# Designing a minibinder against a GINS subunit domain-containing protein

The target is a GINS subunit domain-containing protein from Methanotrichaceae.

Target sequence: MPPNPSNPDPESPAPADLLTDRERGQLLANLHRTLVWLGVQDPERLEIDPDLLKEEMARDRIAPADLPPEVHPATGTVDLRHLVWRLIHLSELSEKEEMEVRELIRVLKAKEAADEEMLKEARLTREEAHRIYEETAAVIRTLLDLREILTKREHRTDLGREVAKKKVEDVKRWNAFVDSMEGKR

Starting binder: SEEEFFKELDEFEKNAKKVYKRLKKIVIEKYGKNNLEKLADFEEKFQSEFRIARRELIKYLLYQLQ

The two are predicted to dock like this:
Amino acid sequence: MPPNPSNPDPESPAPADLLTDRERGQLLANLHRTLVWLGVQDPERLEIDPDLLKEEMARDRIAPADLPPEVHPATGTVDLRHLVWRLIHLSELSEKEEMEVRELIRVLKAKEAADEEMLKEARLTREEAHRIYEETAAVIRTLLDLREILTKREHRTDLGREVAKKKVEDVKRWNAFVDSMEGKR
Amino acid sequence: SEEEFFKELDEFEKNAKKVYKRLKKIVIEKYGKNNLEKLADFEEKFQSEFRIARRELIKYLLYQLQ
């Protein structure tokens, strides 16, 4: 009689598919690296749990009109590239536009925290953990772009010669940094 | 265009990731993987230089669209 393991429910994930505590610790450590977002593409659309979005909006007293029009609360989606493209061209954000971006940042920080809590505490398969990790990295990347929009309040007049000159200086700066780290001076 | 803007940023960031991996390997070869102070110094310097370069690329791309 061959050893017959307990007939586990075939719909339950096998224990070998589950994320171990060591793997969980590695994912969380990687997520908290300052450069986790490096090389992560900006998603065209960012998806948020609609229930999470509603809860965070209620908690922060955010009405749908207080968020950018690219945010779709009923479906929990953000047309991210359209939003960034629209705002990054403006020489100045209006106070309403600035507040809309800041409110979206609050919502996305809540999503990041929720995803991190799930990675920290939930019983996950490796596939589920990878998906949540990728999602968290995309949210962090999105927050970077939104913060860049807020920091670019400087006047964006046509300064063509100065911009071209500055680009040459900044390429030299980047190359000098790389060369110095490689020992080329 | 919107597509060109994000394509250029994505390409820059992919190239920067390759540079990051190469430079981190060099730092580890020079100081050892257990020199946490030197590794942290590298991470901070790389992040600072990358953010500056990225911001200037954005300014350049926006200028090209005028």
């Amino acid at each position: 009689m061959p050893p017959n393991p307990s007939n586990p429910d075939p719909e339950s994930p096998a224990p070998a598919d589950l994320l171990t505590d060591r793997e969980r610790g590695q994912l969380l450590a990687n997520l908290h690296r300052t450069l986790v977002w490096l090389g992560v593409q900006d998603p065209e659309r960012l998806e948020i749990d609609p229930d999470l979005l509603k809860e965070e909006m209620a908690r922060d007293r955010i009405a749908p009109a207080d968020l950018p029009p690219e945010v779709h609360p009923a479906t929990g989606t953000v047309d991210l590239r359209h939003l960034v493209w629209r705002l990054i061209h403006l020489s100045e954000l209006s106070e309403k536009e600035e507040m809309e971006v800041r409110e979206l940042i609050r919502v996305l920080k809540a999503k990041e925290a929720a995803d991190e809590e799930m990675l920290k505490e939930a019983r996950l398969t490796r596939e589920e953990a990878h998906r949540i990790y990728e999602e968290t990295a995309a949210v962090i990347r999105t927050l970077l772009d939104l913060r860049e929009i807020l920091t670019k309040r400087e006047h964006r007049t046509d300064l063509g010669r100065e911009v071209a000159k500055k680009k040459v200086e900044d390429v030299k700066r980047w190359n000098a940094f790389v060369d110095s780290m490689e020992g080329k001076r | 265009s919107e597509e060109e803007f994000f394509k250029e940023l994505d390409e820059f960031e992919k190239n920067a990731k390759k540079v990051y991996k190469r430079l981190k390997k060099i730092v580890i070869e020079k100081y050892g993987k257990n020199n946490l102070e030197k590794l942290a110094d590298f991470e901070e310097k790389f992040q600072s230089e990358f953010r500056i370069a990225r911001r200037e690329l954005i300014k350049y791309l926006l200028y090209q669209l005028q």

All structures and outcomes here are computed predictions, not measurements.

## R54->G/Q66->N

Does R54->G/Q66->N strengthen the binder's predicted hold on the target?

Prediction: No, binding weakens, with no reliable pose. Glycine removes a salt bridge to target D145 and may loosen the binder's second helix. Binder Q66 only grazed target R156, so losing R54 is the likelier cause.

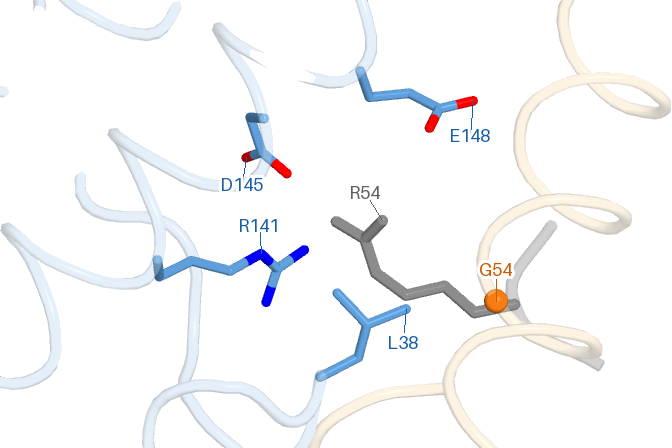
R54->G near target R141, D145 and E148, with old side chains gray, new ones orange and target residues blue. Each close-up shows one of several predicted models, with close polar atoms joined by dashes; some don't hold up in repeat predictions, and the text doesn't count them.

## A16->L

Is the A16->L variant expected to bind worse?

Prediction: Yes, worse, and its placement becomes uncertain. The alanine just brushed target L38, and there may be no room for leucine.

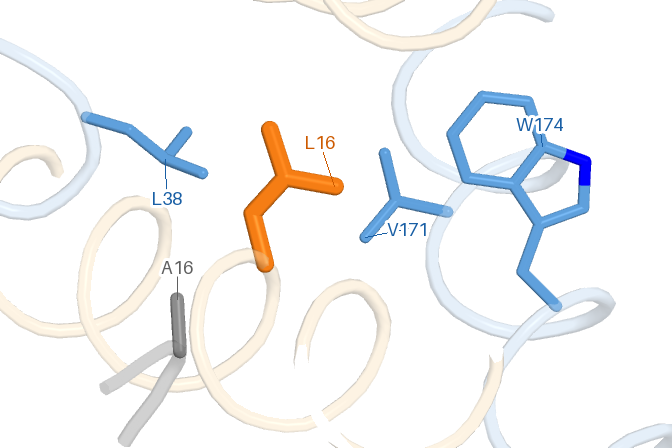
A16->L near target L38, V171 and W174.

## F5->L/Y20->Q/K45->E/L62->D

Does F5->L/Y20->Q/K45->E/L62->D leave predicted affinity intact?

Prediction: No, affinity drops, and no dependable pose emerges. Binder F5 and L62 covered target I88, Y20 met target L35 and L38, and K45 lay against target F177. Smaller or more polar replacements probably suit these nonpolar surfaces poorly.

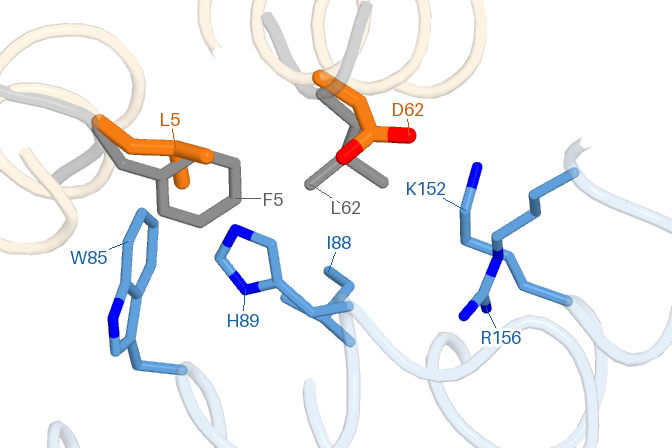
L62->D and F5->L, overlaid on the earlier pose, near target W85, I88 and H89.

## I26->P

Does I26->P gain or lose predicted affinity against the incumbent, the best design so far?

Prediction: Neither; affinity is conserved and the incumbent stays. Proline gives up isoleucine's contact with target E182, which apparently matters little.

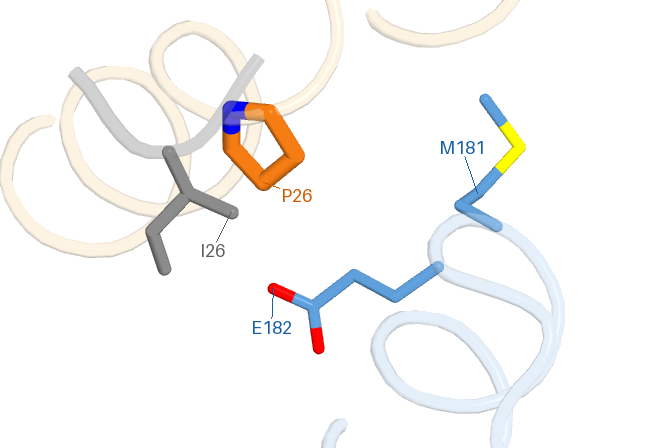
I26->P near target M181 and E182.

## F6->W/E13->V/I26->K/R51->H

Should F6->W/E13->V/I26->K/R51->H count as a predicted gain in binding?

Prediction: Yes, it gains binding and becomes the incumbent. Tryptophan keeps phenylalanine's contacts with target R81 and V84, adds D42, and hydrogen-bonds to the R81 backbone. That may explain the gain, though no edit is isolated. Binder V13 trades a salt bridge with target R141 for contact with G39. Binder K26 still meets target E182, and position 51 remains marginal.

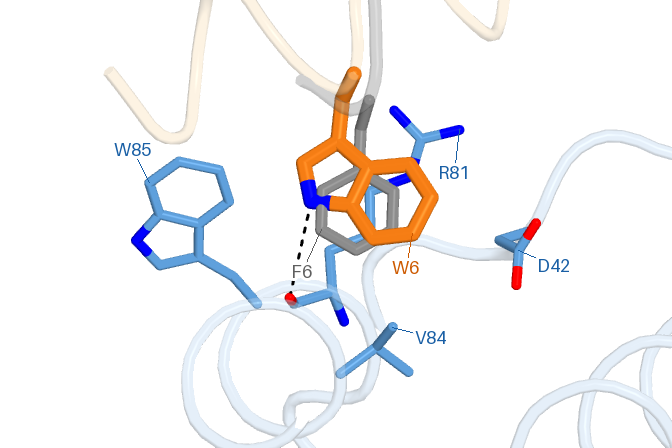
F6->W near target D42, R81 and V84.

## V13->L/V27->I/F46->E/I52->V

Does V13->L/V27->I/F46->E/I52->V disrupt the modelled association?

Prediction: Yes, association suffers, and the pose shifts. Binder F46 nestled among target L38, W174 and F177, whereas glutamate scarcely reaches W174. Putting charge in this oily patch probably outweighs L13's wider contact with the target's L38–Q41 loop. Binder position 52 moves from target R173 to K167.

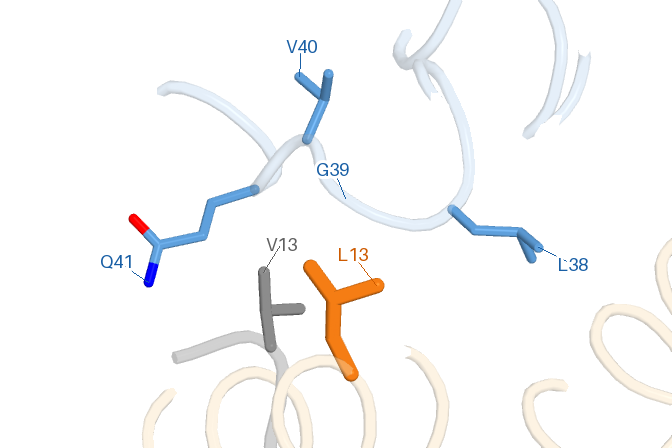
V13->L beside target L38 through Q41.

## Q47->A/F50->Y

Does Q47->A/F50->Y strengthen predicted binding?

Prediction: Yes, it strengthens binding, and both replacements are kept. Binder positions 47 and 50, previously against target T34 and L38 respectively, now both meet W37. A methyl group and an aromatic ring plausibly suit that tryptophan.

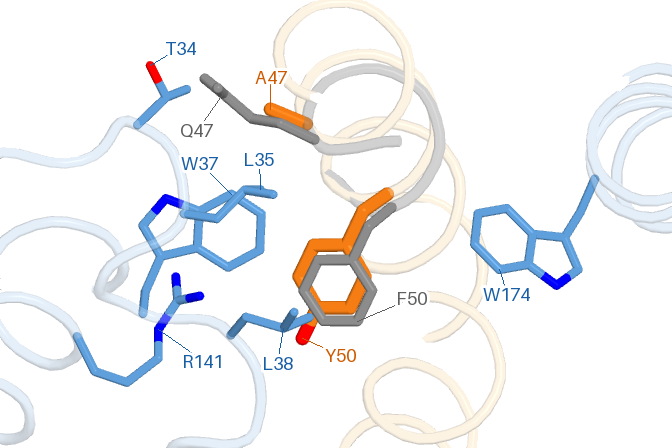
Q47->A/F50->Y near target T34, W37 and L38.

## V13->S/K17->L/L23->F/Y63->E

Is the V13->S/K17->L/L23->F/Y63->E variant expected to bind worse?

Prediction: No, about equally, so the incumbent stands. Binder S13 loosens contact with target G39, while L17 preserves lysine's contacts. Binder F23 keeps target V178, M181 and E182 but loses F177, and position 63 slides from target G160 to V163.

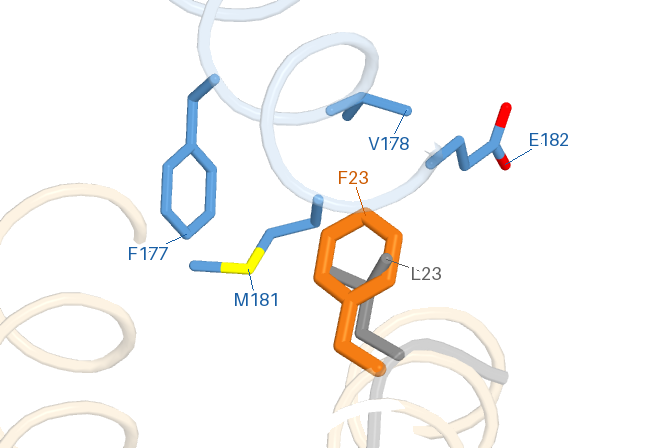
L23->F near target F177, V178 and M181.

## D10->L/R22->L/E56->A/Y60->H

Does predicted affinity survive D10->L/R22->L/E56->A/Y60->H?

Prediction: No, it drops sharply, leaving no trustworthy pose. The leucines cannot reproduce the salt bridges from binder D10 to target R81 and binder R22 to target E182. Binder Y60's packing against target V163 and K167 may also suffer. Removing binder E56's negative charge beside target D170 does not compensate.

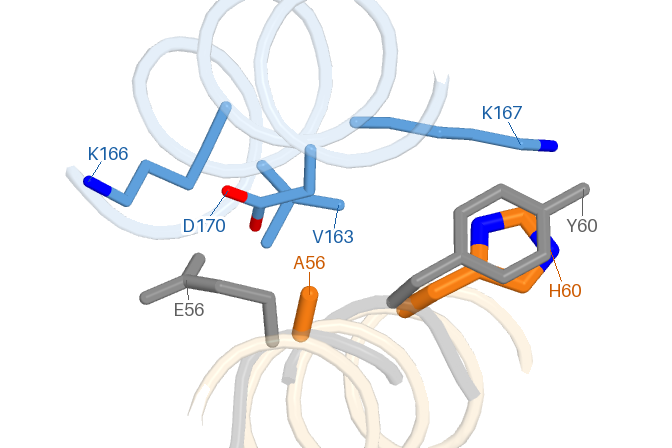
E56->A and Y60->H near target V163, K167 and D170.

## E2->F/W6->L/A47->E/K59->R

Does E2->F/W6->L/A47->E/K59->R gain or lose predicted affinity?

Prediction: It loses a great deal, and docking is uncertain. The new side chains cannot make binder E2's hydrogen bonds to target H82 or W6's to the target R81 backbone. Glutamate also puts charge where alanine met target W37. The blame cannot be apportioned.

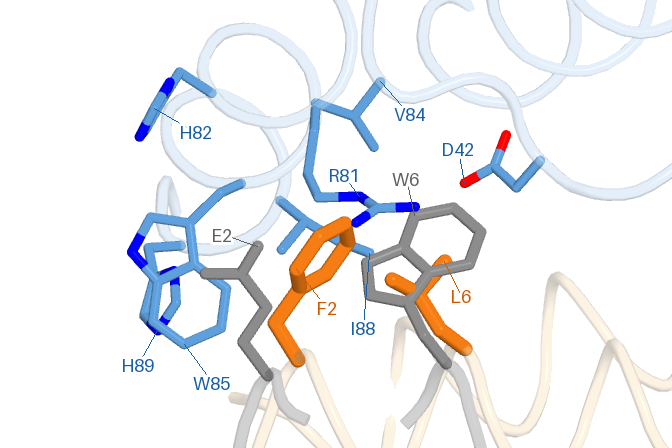
E2->F and W6->L near target R81, H82 and W85.

## E49->D/A53->L/E56->R/Y60->V

Is E49->D/A53->L/E56->R/Y60->V a gain-of-binding variant in the model?

Prediction: No, binding is neutral, and nothing is kept. The shorter D49 loses the salt bridge to target R173 and contact with W174 and F177, and binder V60 disengages too. Binder L53 still meets target W174, while R56 turns from target D170 to K167. The contacts do not explain why the losses cost so little.

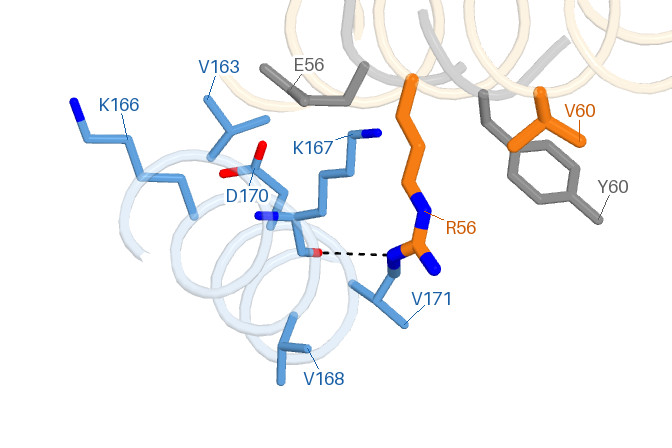
E56->R and Y60->V near target V163, K167 and D170.

## L62->I

Does L62->I disrupt the predicted association?

Prediction: No, association is essentially unaffected, and leucine stays. Isoleucine loses target H89 but retains I88, suggesting that either nonpolar shape serves.

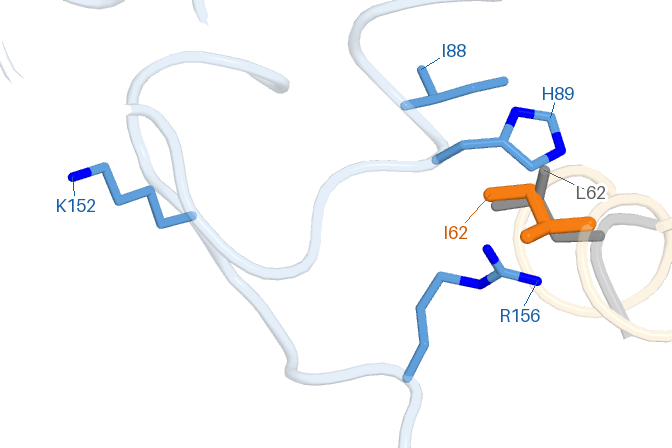
L62->I near target I88 and H89.

## E2->A

Does E2->A strengthen predicted binding?

Prediction: No, binding stays about the same, so glutamate remains. Alanine still touches target W85 but forfeits the hydrogen bonds to H82, which therefore seem dispensable.

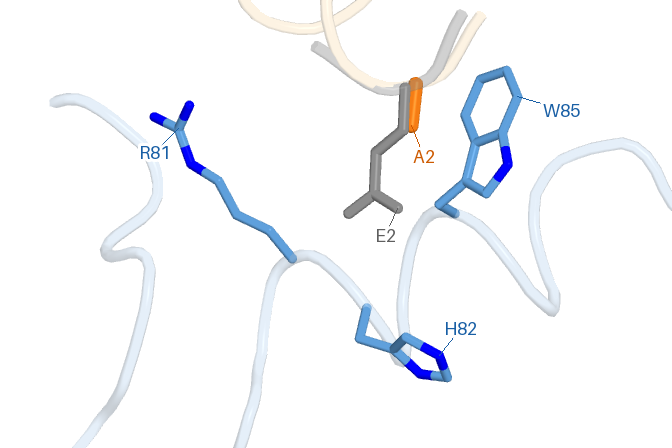
E2->A near target H82 and W85.

## Y20->N/E49->R/H51->K/E56->I

Is the Y20->N/E49->R/H51->K/E56->I variant expected to bind worse?

Prediction: Yes, worse. Asparagine loses tyrosine's hydrogen bond to target R33 and most of its packing against L35 and L38. Binder R49 turns a salt bridge with target R173 into likely repulsion. Binder I56's new contacts with target K167, V168 and V171 do not rescue the variant, and K51 makes no lasting contact.

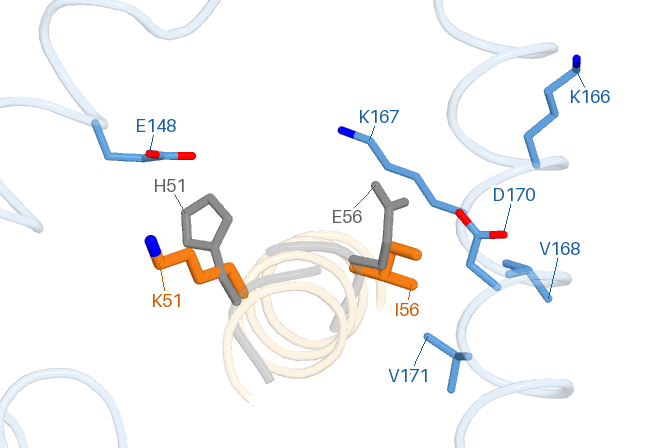
E56->I and H51->K near target E148, K167 and V171.

## E2->D/D10->T/R22->E/E49->V

Does E2->D/D10->T/R22->E/E49->V leave predicted affinity intact?

Prediction: No, affinity falls steeply, with no credible pose. The last three replacements remove charges paired with target R81, E182 and R173, and binder E22 could repel target E182. These losses probably matter more than shortening binder E2.

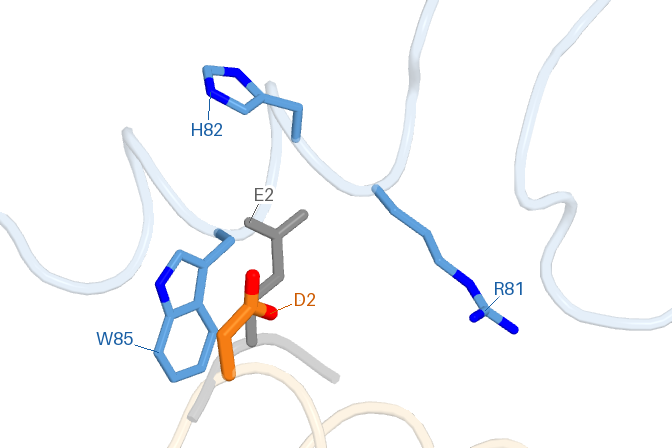
E2->D near target R81, H82 and W85.

## L62->A

Does L62->A gain or lose predicted affinity against the incumbent?

Prediction: It gains affinity and takes over. Alanine keeps target I88 and H89 and adds a hydrogen bond from its backbone to H89, while binder I58 also reaches target I88. The smaller side chain seems to let the helix sit closer.

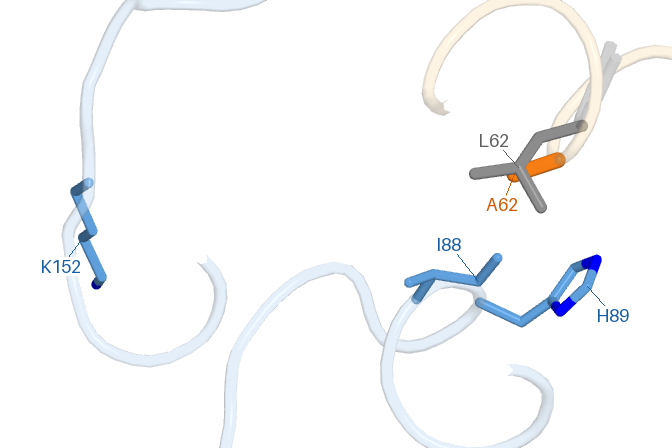
L62->A near target I88 and H89.

## V13->E/K17->E/A40->E/L65->Y

Should V13->E/K17->E/A40->E/L65->Y count as a predicted gain in binding?

Prediction: Yes, it gains binding, and all four replacements carry forward. Binder E13 restores the salt bridge to target R141 and hydrogen-bonds to the G39 backbone. Binder Y65 rests on target W85, which leucine only skimmed. Either could help, as could binder Y50's added hydrogen bond to target R141. Binder E17 keeps target G39 but loses L38, and E40 makes no stable contact.

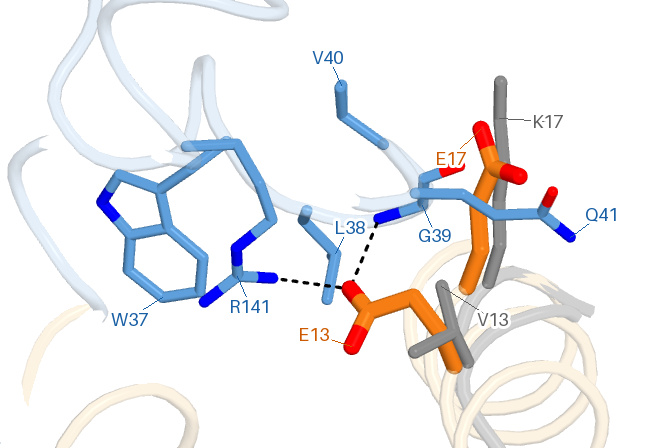
V13->E and K17->E near target L38, G39 and R141.

## W6->F/H51->R/A62->P/Y65->L

Does W6->F/H51->R/A62->P/Y65->L disrupt the modelled association?

Prediction: Yes, severely. Binder F6 loses target D42 and the hydrogen bond to R81, R51 loses target L144, and L65 leaves target W85. Proline drops the hydrogen bond to target H89 and may distort the binder's helix. All four could contribute.

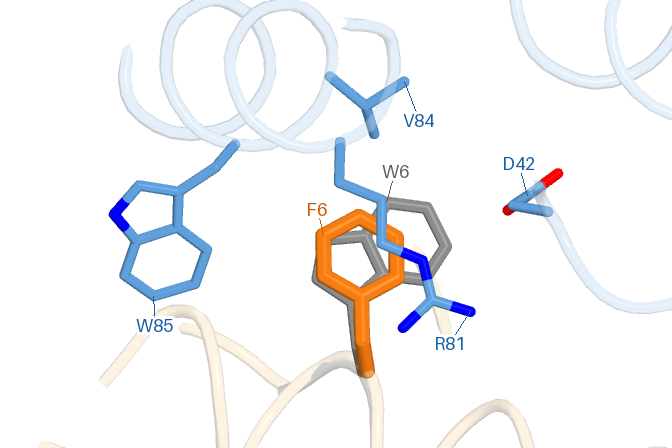
W6->F near target D42, R81 and V84.

## What the predictions favor

The best design is the incumbent produced by V13->E/K17->E/A40->E/L65->Y, predicted to bind far better than the start, with a confidently modelled interface.

Final binder: SEEEFWKELDEFEKNAEKVYKRLKKKVIEKYGKNNLEKLEDFEEKFASEYHIARRELIKYLAYQYQ

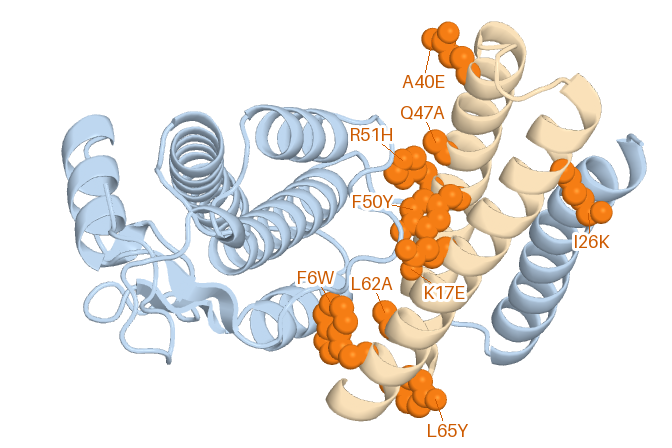
The final complex, with the target pale blue, the binder pale orange and side chains that differ from the start as orange spheres.

The predictions favor aromatic binder residues on the target's nonpolar patches: W6 by target R81 and V84, F5 and Y65 by target W85, Y20 and Y50 by target L38, and F46 by target W174 and F177. Binder positions 16 and 62 do best with alanine, each tested by single replacements.

Complementary charges also appear useful: binder D10 with target R81, E13 with target R141, R22 with target E182, and R54 with target D145. Binder positions 2 and 26 tolerate losing contacts.

The predictions argue against bulk at binder position 16, polar substitutes for Y20 or F46, positive charge facing target R173, aspartate or proline at 62, and removing several salt bridges together. Most of these lessons come from combined replacements, so individual contributions remain uncertain.